User: What is the target?

Expert: It is a bacterial YCII-related domain-containing protein, possibly just one domain of it. The binder is a nanobody.

User: Here are the starting sequences.

Target: MPFMVLAYDGKDAEAPVRRQGARPAHFARVAPEAESGRLLIGGPLTDADGRMIGSMMVLDLPDEAAVHAWLADDPYVRQEVWKDISILPFQVAPLKYRPLSTG

Nanobody: QVQLQESGGGLVQPGGSLRLSCAASGSTSNIILMGWYRQAPGKQREQVATIFSGGTTIYADSVKGRFTISRDNAKNTVYLQMNSLKPEDTAVYYCNARSRVTATRVTVSWGQGTQVTVSS

Structure prediction before any mutation:
């Protein structure tokens, strides 16, 4: 079942450095998850100035416990990037969506 | 807010054992999982073991069969029993917890770390 995950970075001055440092490993981890269909969509959240402040993603996993297990191994959790995480059950409206231009 | 304090680290010979403890204090009633991560010099932090409030456990492949995570609910304490220790287990070990703030929202807490050194 799909889950919407909203994960905000830490509020400390070093949080952007931690995200930048962990970002290559995060992309390497999530790329096969997108191919498998466990990650349906995701990307960074930005503030009005374009600075990255968190991430949003939709995961297709059996239950919330599986979402927590999935997050525990993500480089953004391992490297203290994400500090505040919301997980909500999500339903995809039965529509014909067009592919996004970046991917 | 949850505070985490690790203890039990130290110097041990290859093949030896250590038991790490992580005591949680503060707003502990809503902890949904606790676990251990480690970071060796020059390496990225990695998951070692996690225990969910329901009792389910997860282990990294590199420690499976040698390490056991357990929980004492009365003390809000999680233990990591580390047996058959190897030099590659040398790292700072960090306690981690996730605590439910609302029905859908959790926050992530980290301890300060405890050093484990496996050396002859």
């Amino acid at each position: 079942m799909p889950f919407m995950v909203l994960a905000y970075d830490g509020k400390d001055a070093e949080a952007p450095v931690r995200r930048q440092g962990a970002r290559p490993a995060h992309f390497a981890r999530v790329a096969p998850e997108a191919e498998s269909g466990r990650l349906l969509i995701g990307g960074p959240l930005t503030d009005a100035d374009g600075r990255m402040i968190g991430s949003m993603m939709v995961l297709d996993l059996p239950d919330e416990a599986a979402v927590h297990a999935w997050l525990a191994d993500d480089p953004y959790v391992r490297q203290e990037v994400w500090k505040d995480i919301s997980i909500l059950p999500f339903q995809v409206a039965p529509l014909k969506y067009r592919p996004l231009s970046t991917g | 807010q949850v505070q985490l304090q690790e203890s039990g680290g130290g110097l041990v010979q290859p093949g030896g054992s250590l038991r790490l403890s992580c005591a949680a204090s503060g707003s502990t009633s809503n902890i949904i999982l606790m676990g251990w991560y480690r970071q060796a010099p020059g390496k990225q932090r990695e998951q070692v073991a996690t225990i969910f409030s329901g009792g389910t456990t997860i282990y990294a492949d590199s420690v499976k069969g040698r390490f056991t995570i357990s929980r004492d609910n009365a003390k809000n304490t999680v233990y990591l029993q580390m047996n058959s220790l190897k030099p590659e287990d040398t790292a700072v070990y960090y306690c981690n917890a996730r605590s439910r703030v609302t029905a859908t929202r959790v926050t992530v807490s980290w301890g300060q770390g405890t050093q484990v050194t496996v050396s002859s």

Where is the site?

Expert: It spans a helical stretch of the target, including E64, H68, A72, V77 and R78, and a strand from K83 to L88. The nanobody's CDR3 pairs with that strand, while CDR1, CDR2 and the framework meet the helical part. Numbering is sequential along each chain, not by an antibody scheme. Every structure and effect here is a prediction, with no binding measurements behind it.

User: What does V106I do in the nanobody's CDR3?

Expert: It is computed to be unfavorable, so the starting design remains the current lead. Like valine, isoleucine packs against the target's H68 and I85 and forms a backbone hydrogen bond with I85. However, binder R98 loses a hydrogen bond to H68, perhaps because the extra methyl group disturbs their arrangement.

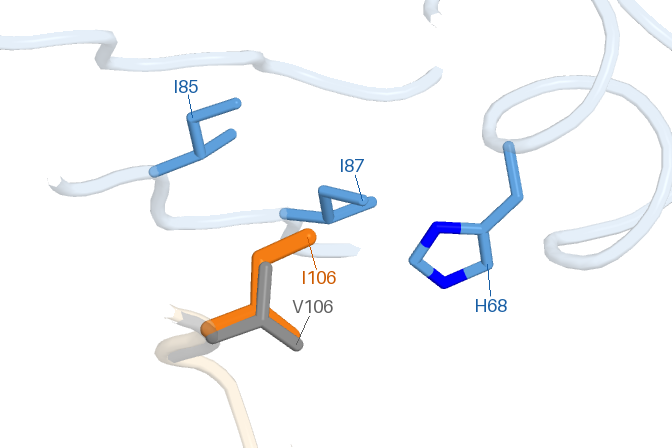
V106I with target H68, I85 and I87, showing the old side chain in gray, the new one in orange and target residues in blue. Each close-up shows one of several predicted models, with close polar atoms joined by dashes; the text follows the consensus of the predictions, so the two can differ.

User: And F52H, in CDR2?

Expert: This step is also computed to be unfavorable and is dropped. Phenylalanine rests against the target's H68 and A69, whereas histidine only grazes A65 and H68. A smaller, more polar ring probably covers this alanine-rich surface less well.

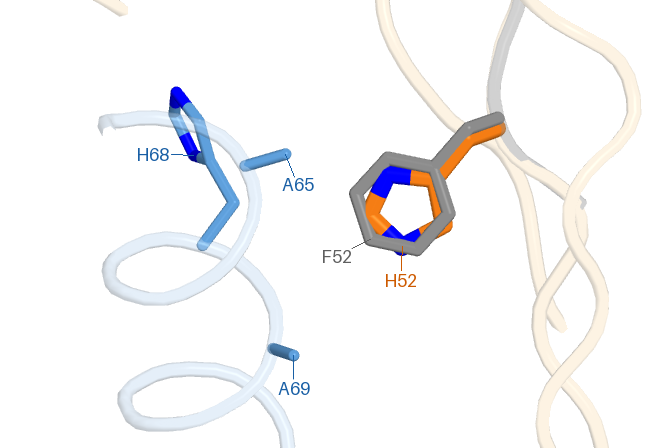
F52H with target A65, H68 and A69.

User: How about I32N, in CDR1?

Expert: The computed effect is unfavorable, and I32 stays. Asparagine trades isoleucine's packing on target H68 for a hydrogen bond to it. Since both partners must shed water to form such a bond, it may not repay the lost nonpolar contact.

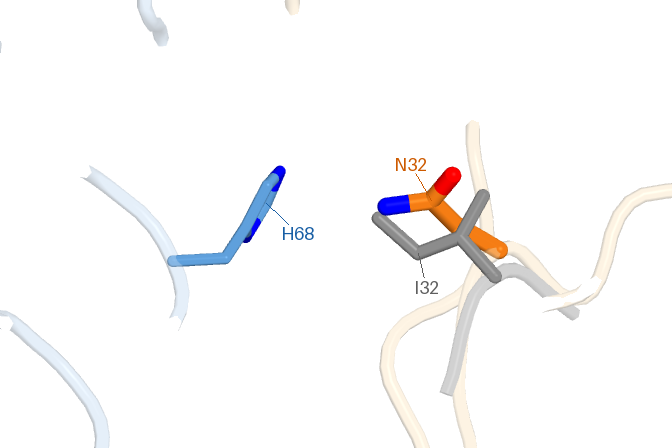
I32N with target H68.

User: What happens with V108I, in CDR3?

Expert: It is computed to be favorable and becomes the current lead. The backbone hydrogen bond to target K83 persists, while the side chain's packing shifts from K83 to V77. The added carbon seems to bring a better-matched, hydrophobic partner within reach.

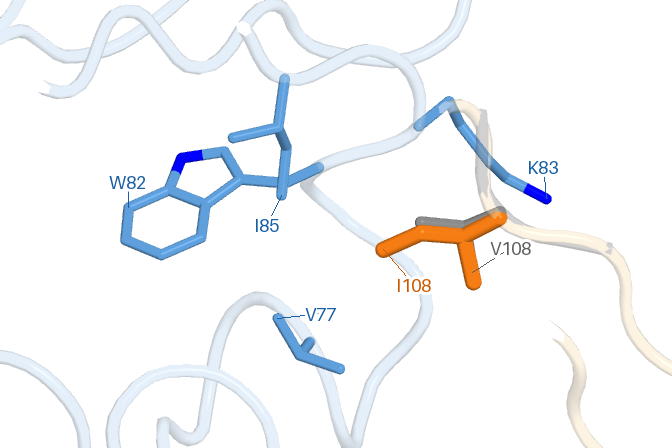
V108I with target V77, W82, K83 and I85.

User: And I108Y at the same position?

Expert: That is computed to be strongly unfavorable, so I108 stays. Isoleucine packs on target V77 and holds the backbone bond to K83, but with tyrosine the nanobody cannot be placed reliably. The ring may be too bulky, though there are no dependable contacts to confirm it.

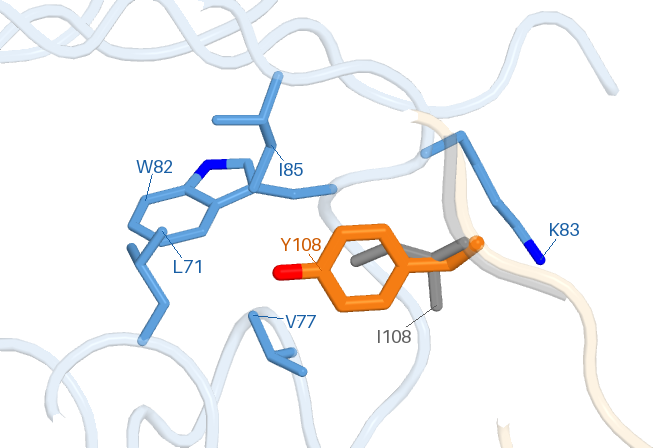
I108Y with target L71, V77, W82, K83 and I85.

User: What about R105N, in CDR3?

Expert: The computed result is highly unfavorable, and the edit is discarded. Arginine lies against target D84 and forms a salt bridge with it. The shorter, neutral asparagine finds no lasting partner, and the nanobody sits differently. The charge pair may therefore help position CDR3 along the strand.

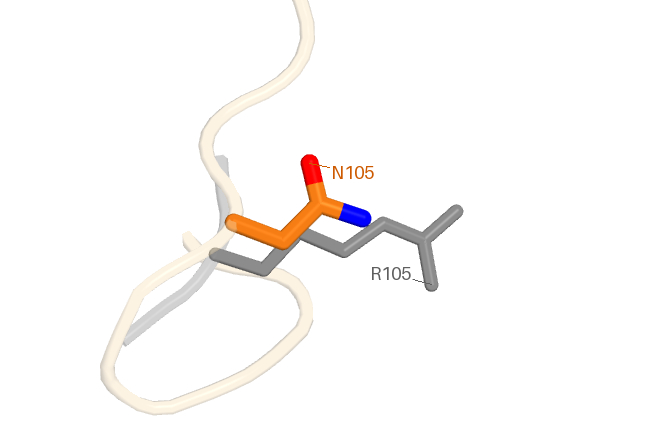
R105N with the old binder laid onto the new pose and no target residue near enough to draw.

User: How does V106L fare?

Expert: It is computed to be unfavorable, leaving valine in place. Leucine keeps the packing on target H68 and the backbone bond to I85, but leans on I87 instead of I85. Valine's compact shape may suit the paired strands better, although the contacts alone do not settle it.

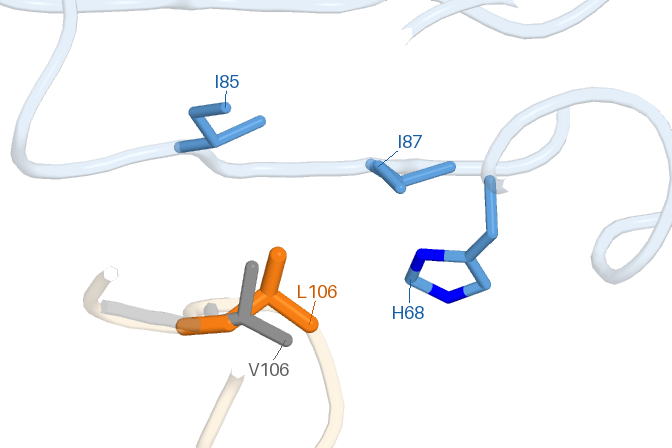
V106L with target H68, I85 and I87.

User: What does R98L do, in CDR3?

Expert: This edit is computed to be favorable and joins V108I in the current lead. Arginine hydrogen bonds to target H68, including its backbone, and packs against it; leucine keeps only the packing. Elsewhere, binder Q44 gains a hydrogen bond to target Q79, and binder R105 moves its packing from D84 to S86. Binder F52 and I58 lose their packing on H68 and A69, respectively. With so much shifting, the cause is uncertain, but a nonpolar side chain may be easier to bury here than a charged one.

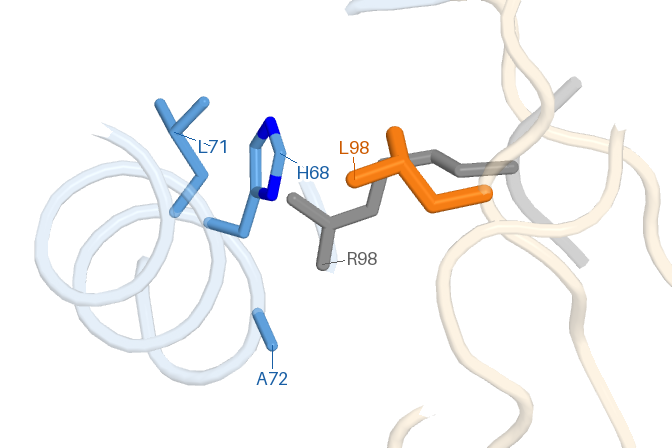
R98L with target H68, L71 and A72.

User: What about V106I in this background?

Expert: Here it is computed to be about neutral, and it is not adopted. Both residues pack on target I85 and bond to its backbone, though with isoleucine binder L98 loses contact with H68. The earlier penalty may have depended on R98, whose hydrogen bond is no longer there to lose.

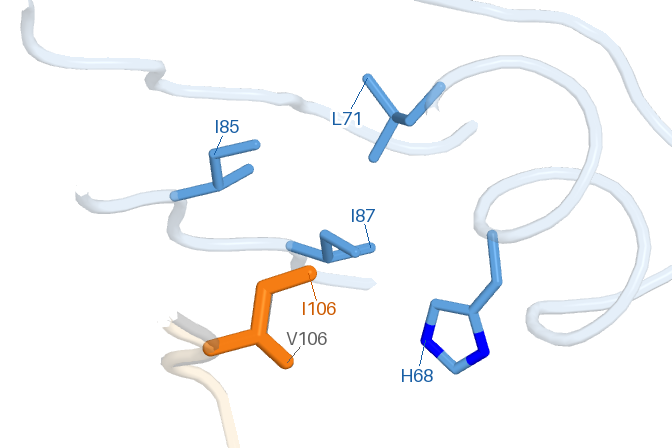
V106I with target H68, L71, I85 and I87.

User: And L33K, in CDR1?

Expert: The step is computed to be strongly unfavorable, so L33 stays. Leucine packs on target H68, while lysine merely brushes H68 and A72. Binder I32, F52 and R105 also lose packing on H68, A69 and S86, respectively. New packing by binder R105 on D84 and V106 on H68 apparently does not compensate. A charge seems poorly tolerated in this nonpolar cluster.

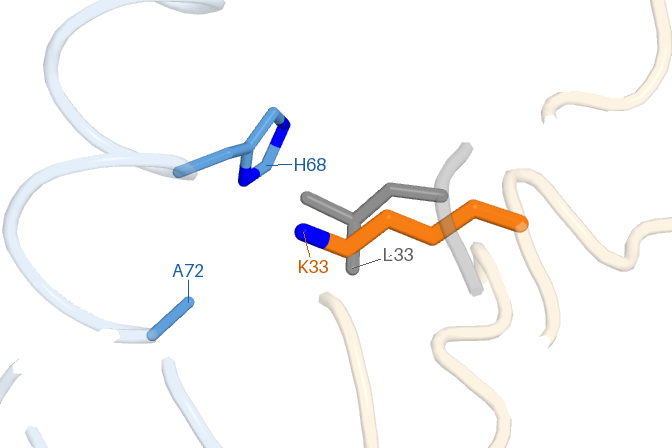
L33K with target H68 and A72.

User: What about the opposite charge, L33D?

Expert: It too is computed to be strongly unfavorable and is dropped. Where leucine packs on target H68, aspartate leaves no trustworthy arrangement of the complex to inspect. Taken together, the two charges suggest that this position needs hydrophobic bulk.

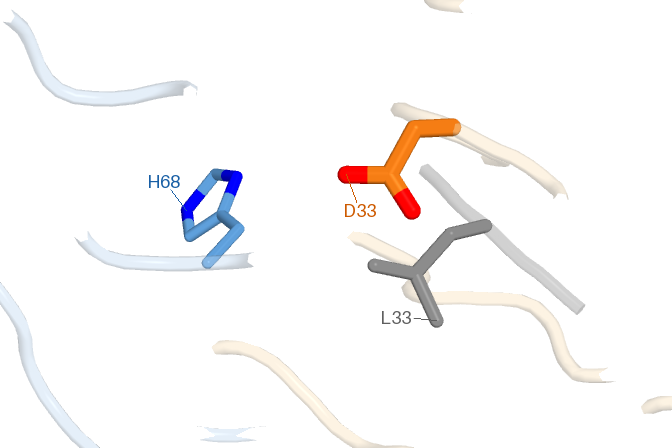
L33D with target H68.

User: What happens with I108G?

Expert: A large unfavorable effect is computed, and the current lead keeps isoleucine. Glycine has no side chain to pack on target V77, and its flexibility could loosen the backbone pairing with K83. That is inference, since the placement is unreliable. Alongside valine and tyrosine, it points to a need for a medium-sized aliphatic residue.

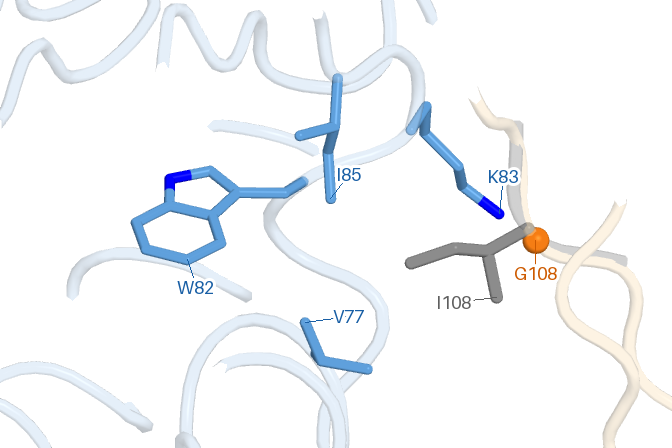
I108G with target V77, W82, K83 and I85.

User: How about L98F?

Expert: It is computed to be favorable, so the current lead now carries F98 and I108. Leucine packs on target H68, whereas phenylalanine reaches L71, A72 and V77. The ring appears to fill a hydrophobic patch that adjoins binder I108, which also touches V77. The progression from arginine through leucine to phenylalanine fits a preference for a large nonpolar group.

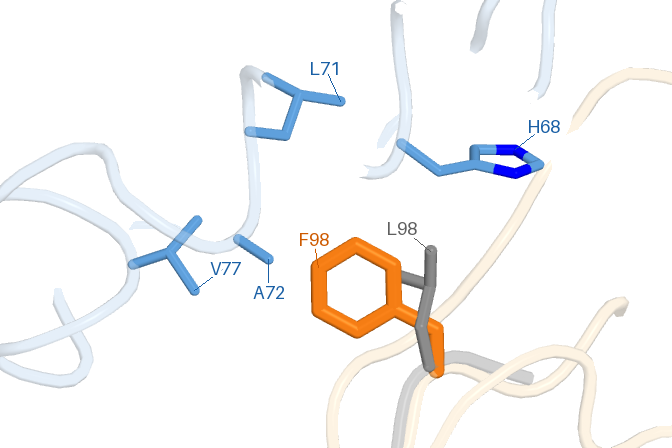
L98F with target H68, L71, A72 and V77.

User: What does R100S do, in CDR3?

Expert: The computed effect is roughly neutral, and R100 is retained. Arginine forms a salt bridge with target E64, while serine makes no consistent contact. That bridge seems to add little, perhaps because water competes for both charges.

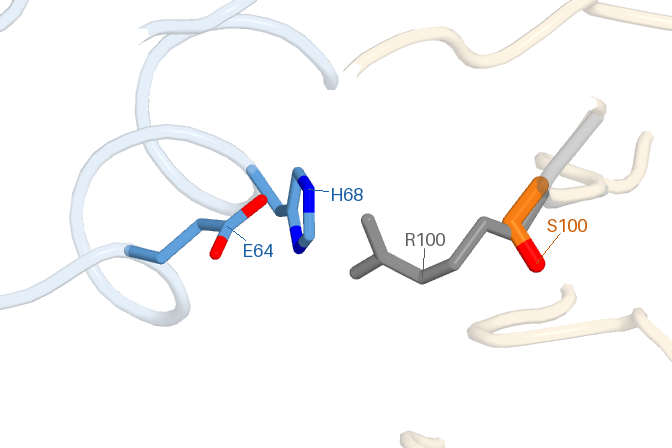
R100S with target E64 and H68.

User: And F52L?

Expert: It is computed to make little difference, so F52 stays. Phenylalanine packs on target A69; leucine packs on A65 instead, and binder I58 regains contact with A69. Given the earlier histidine result, nonpolar coverage probably matters more here than having a ring.

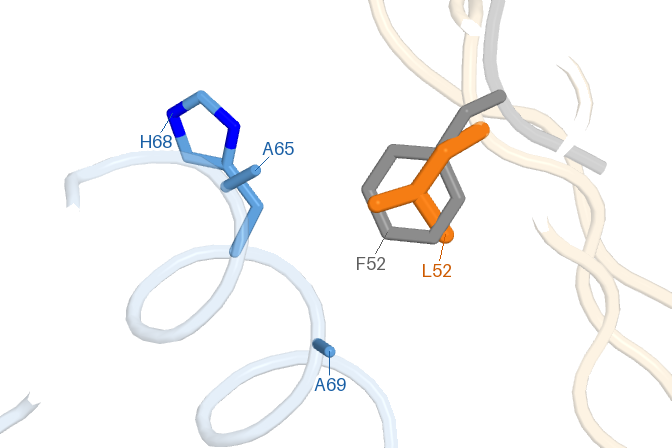
F52L with target A65, H68 and A69.

User: What about R100G?

Expert: This step is computed to be essentially neutral and is not carried forward. Glycine gives up the salt bridge to target E64 and has no stable contact of its own, while binder F98 gains packing on H68. As with serine, the bridge appears dispensable.

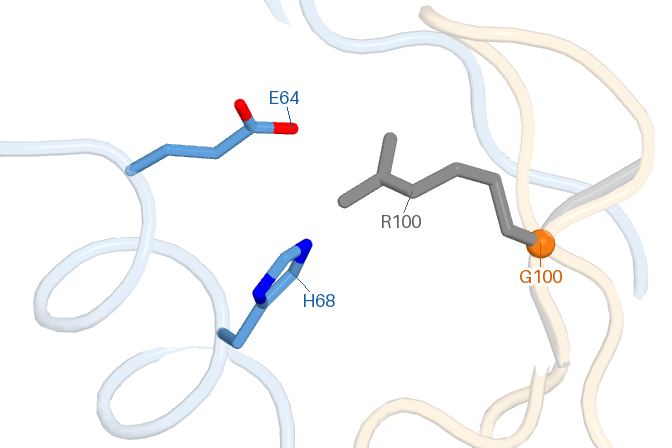
R100G with target E64 and H68.

User: Which design is best overall?

Expert: The current lead, R98F/V108I relative to the start. The combination is computed to be strongly favorable, and its interface is predicted with confidence.

Final nanobody: QVQLQESGGGLVQPGGSLRLSCAASGSTSNIILMGWYRQAPGKQREQVATIFSGGTTIYADSVKGRFTISRDNAKNTVYLQMNSLKPEDTAVYYCNAFSRVTATRVTISWGQGTQVTVSS

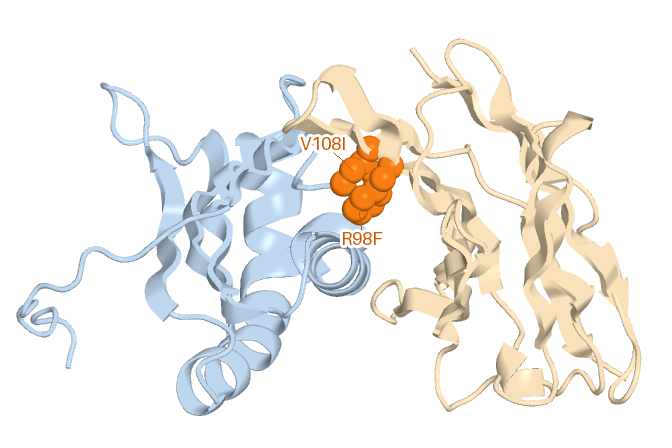
The whole final complex, with the target in pale blue, the binder in pale orange and side chains that differ from the start as orange spheres.

User: What does this target want from a binder?

Expert: The predictions favor hydrophobic packing on the helical surface, next to a CDR3 that pairs with the target's strand through binder T104, V106 and I108. They favor phenylalanine at binder position 98, covering target L71, A72 and V77, and isoleucine at 108, also against V77. Binder positions 32 and 33 do best with their aliphatic side chains on target H68, and 52 accepts phenylalanine or leucine.

Along the strand, the predictions favor keeping binder R105 opposite target D84, and nothing tried improves on valine at 106. Binder position 100 is tolerant despite its salt bridge. Framework residues Y37, Q44, R45, Q47 and W110 contact the target between A72 and E80, but no edit tests their importance.

The predictions argue most strongly against a charge at binder position 33, tyrosine or glycine at 108, and asparagine at 105. Asparagine at 32, histidine at 52 and leucine at 106 carry smaller predicted penalties.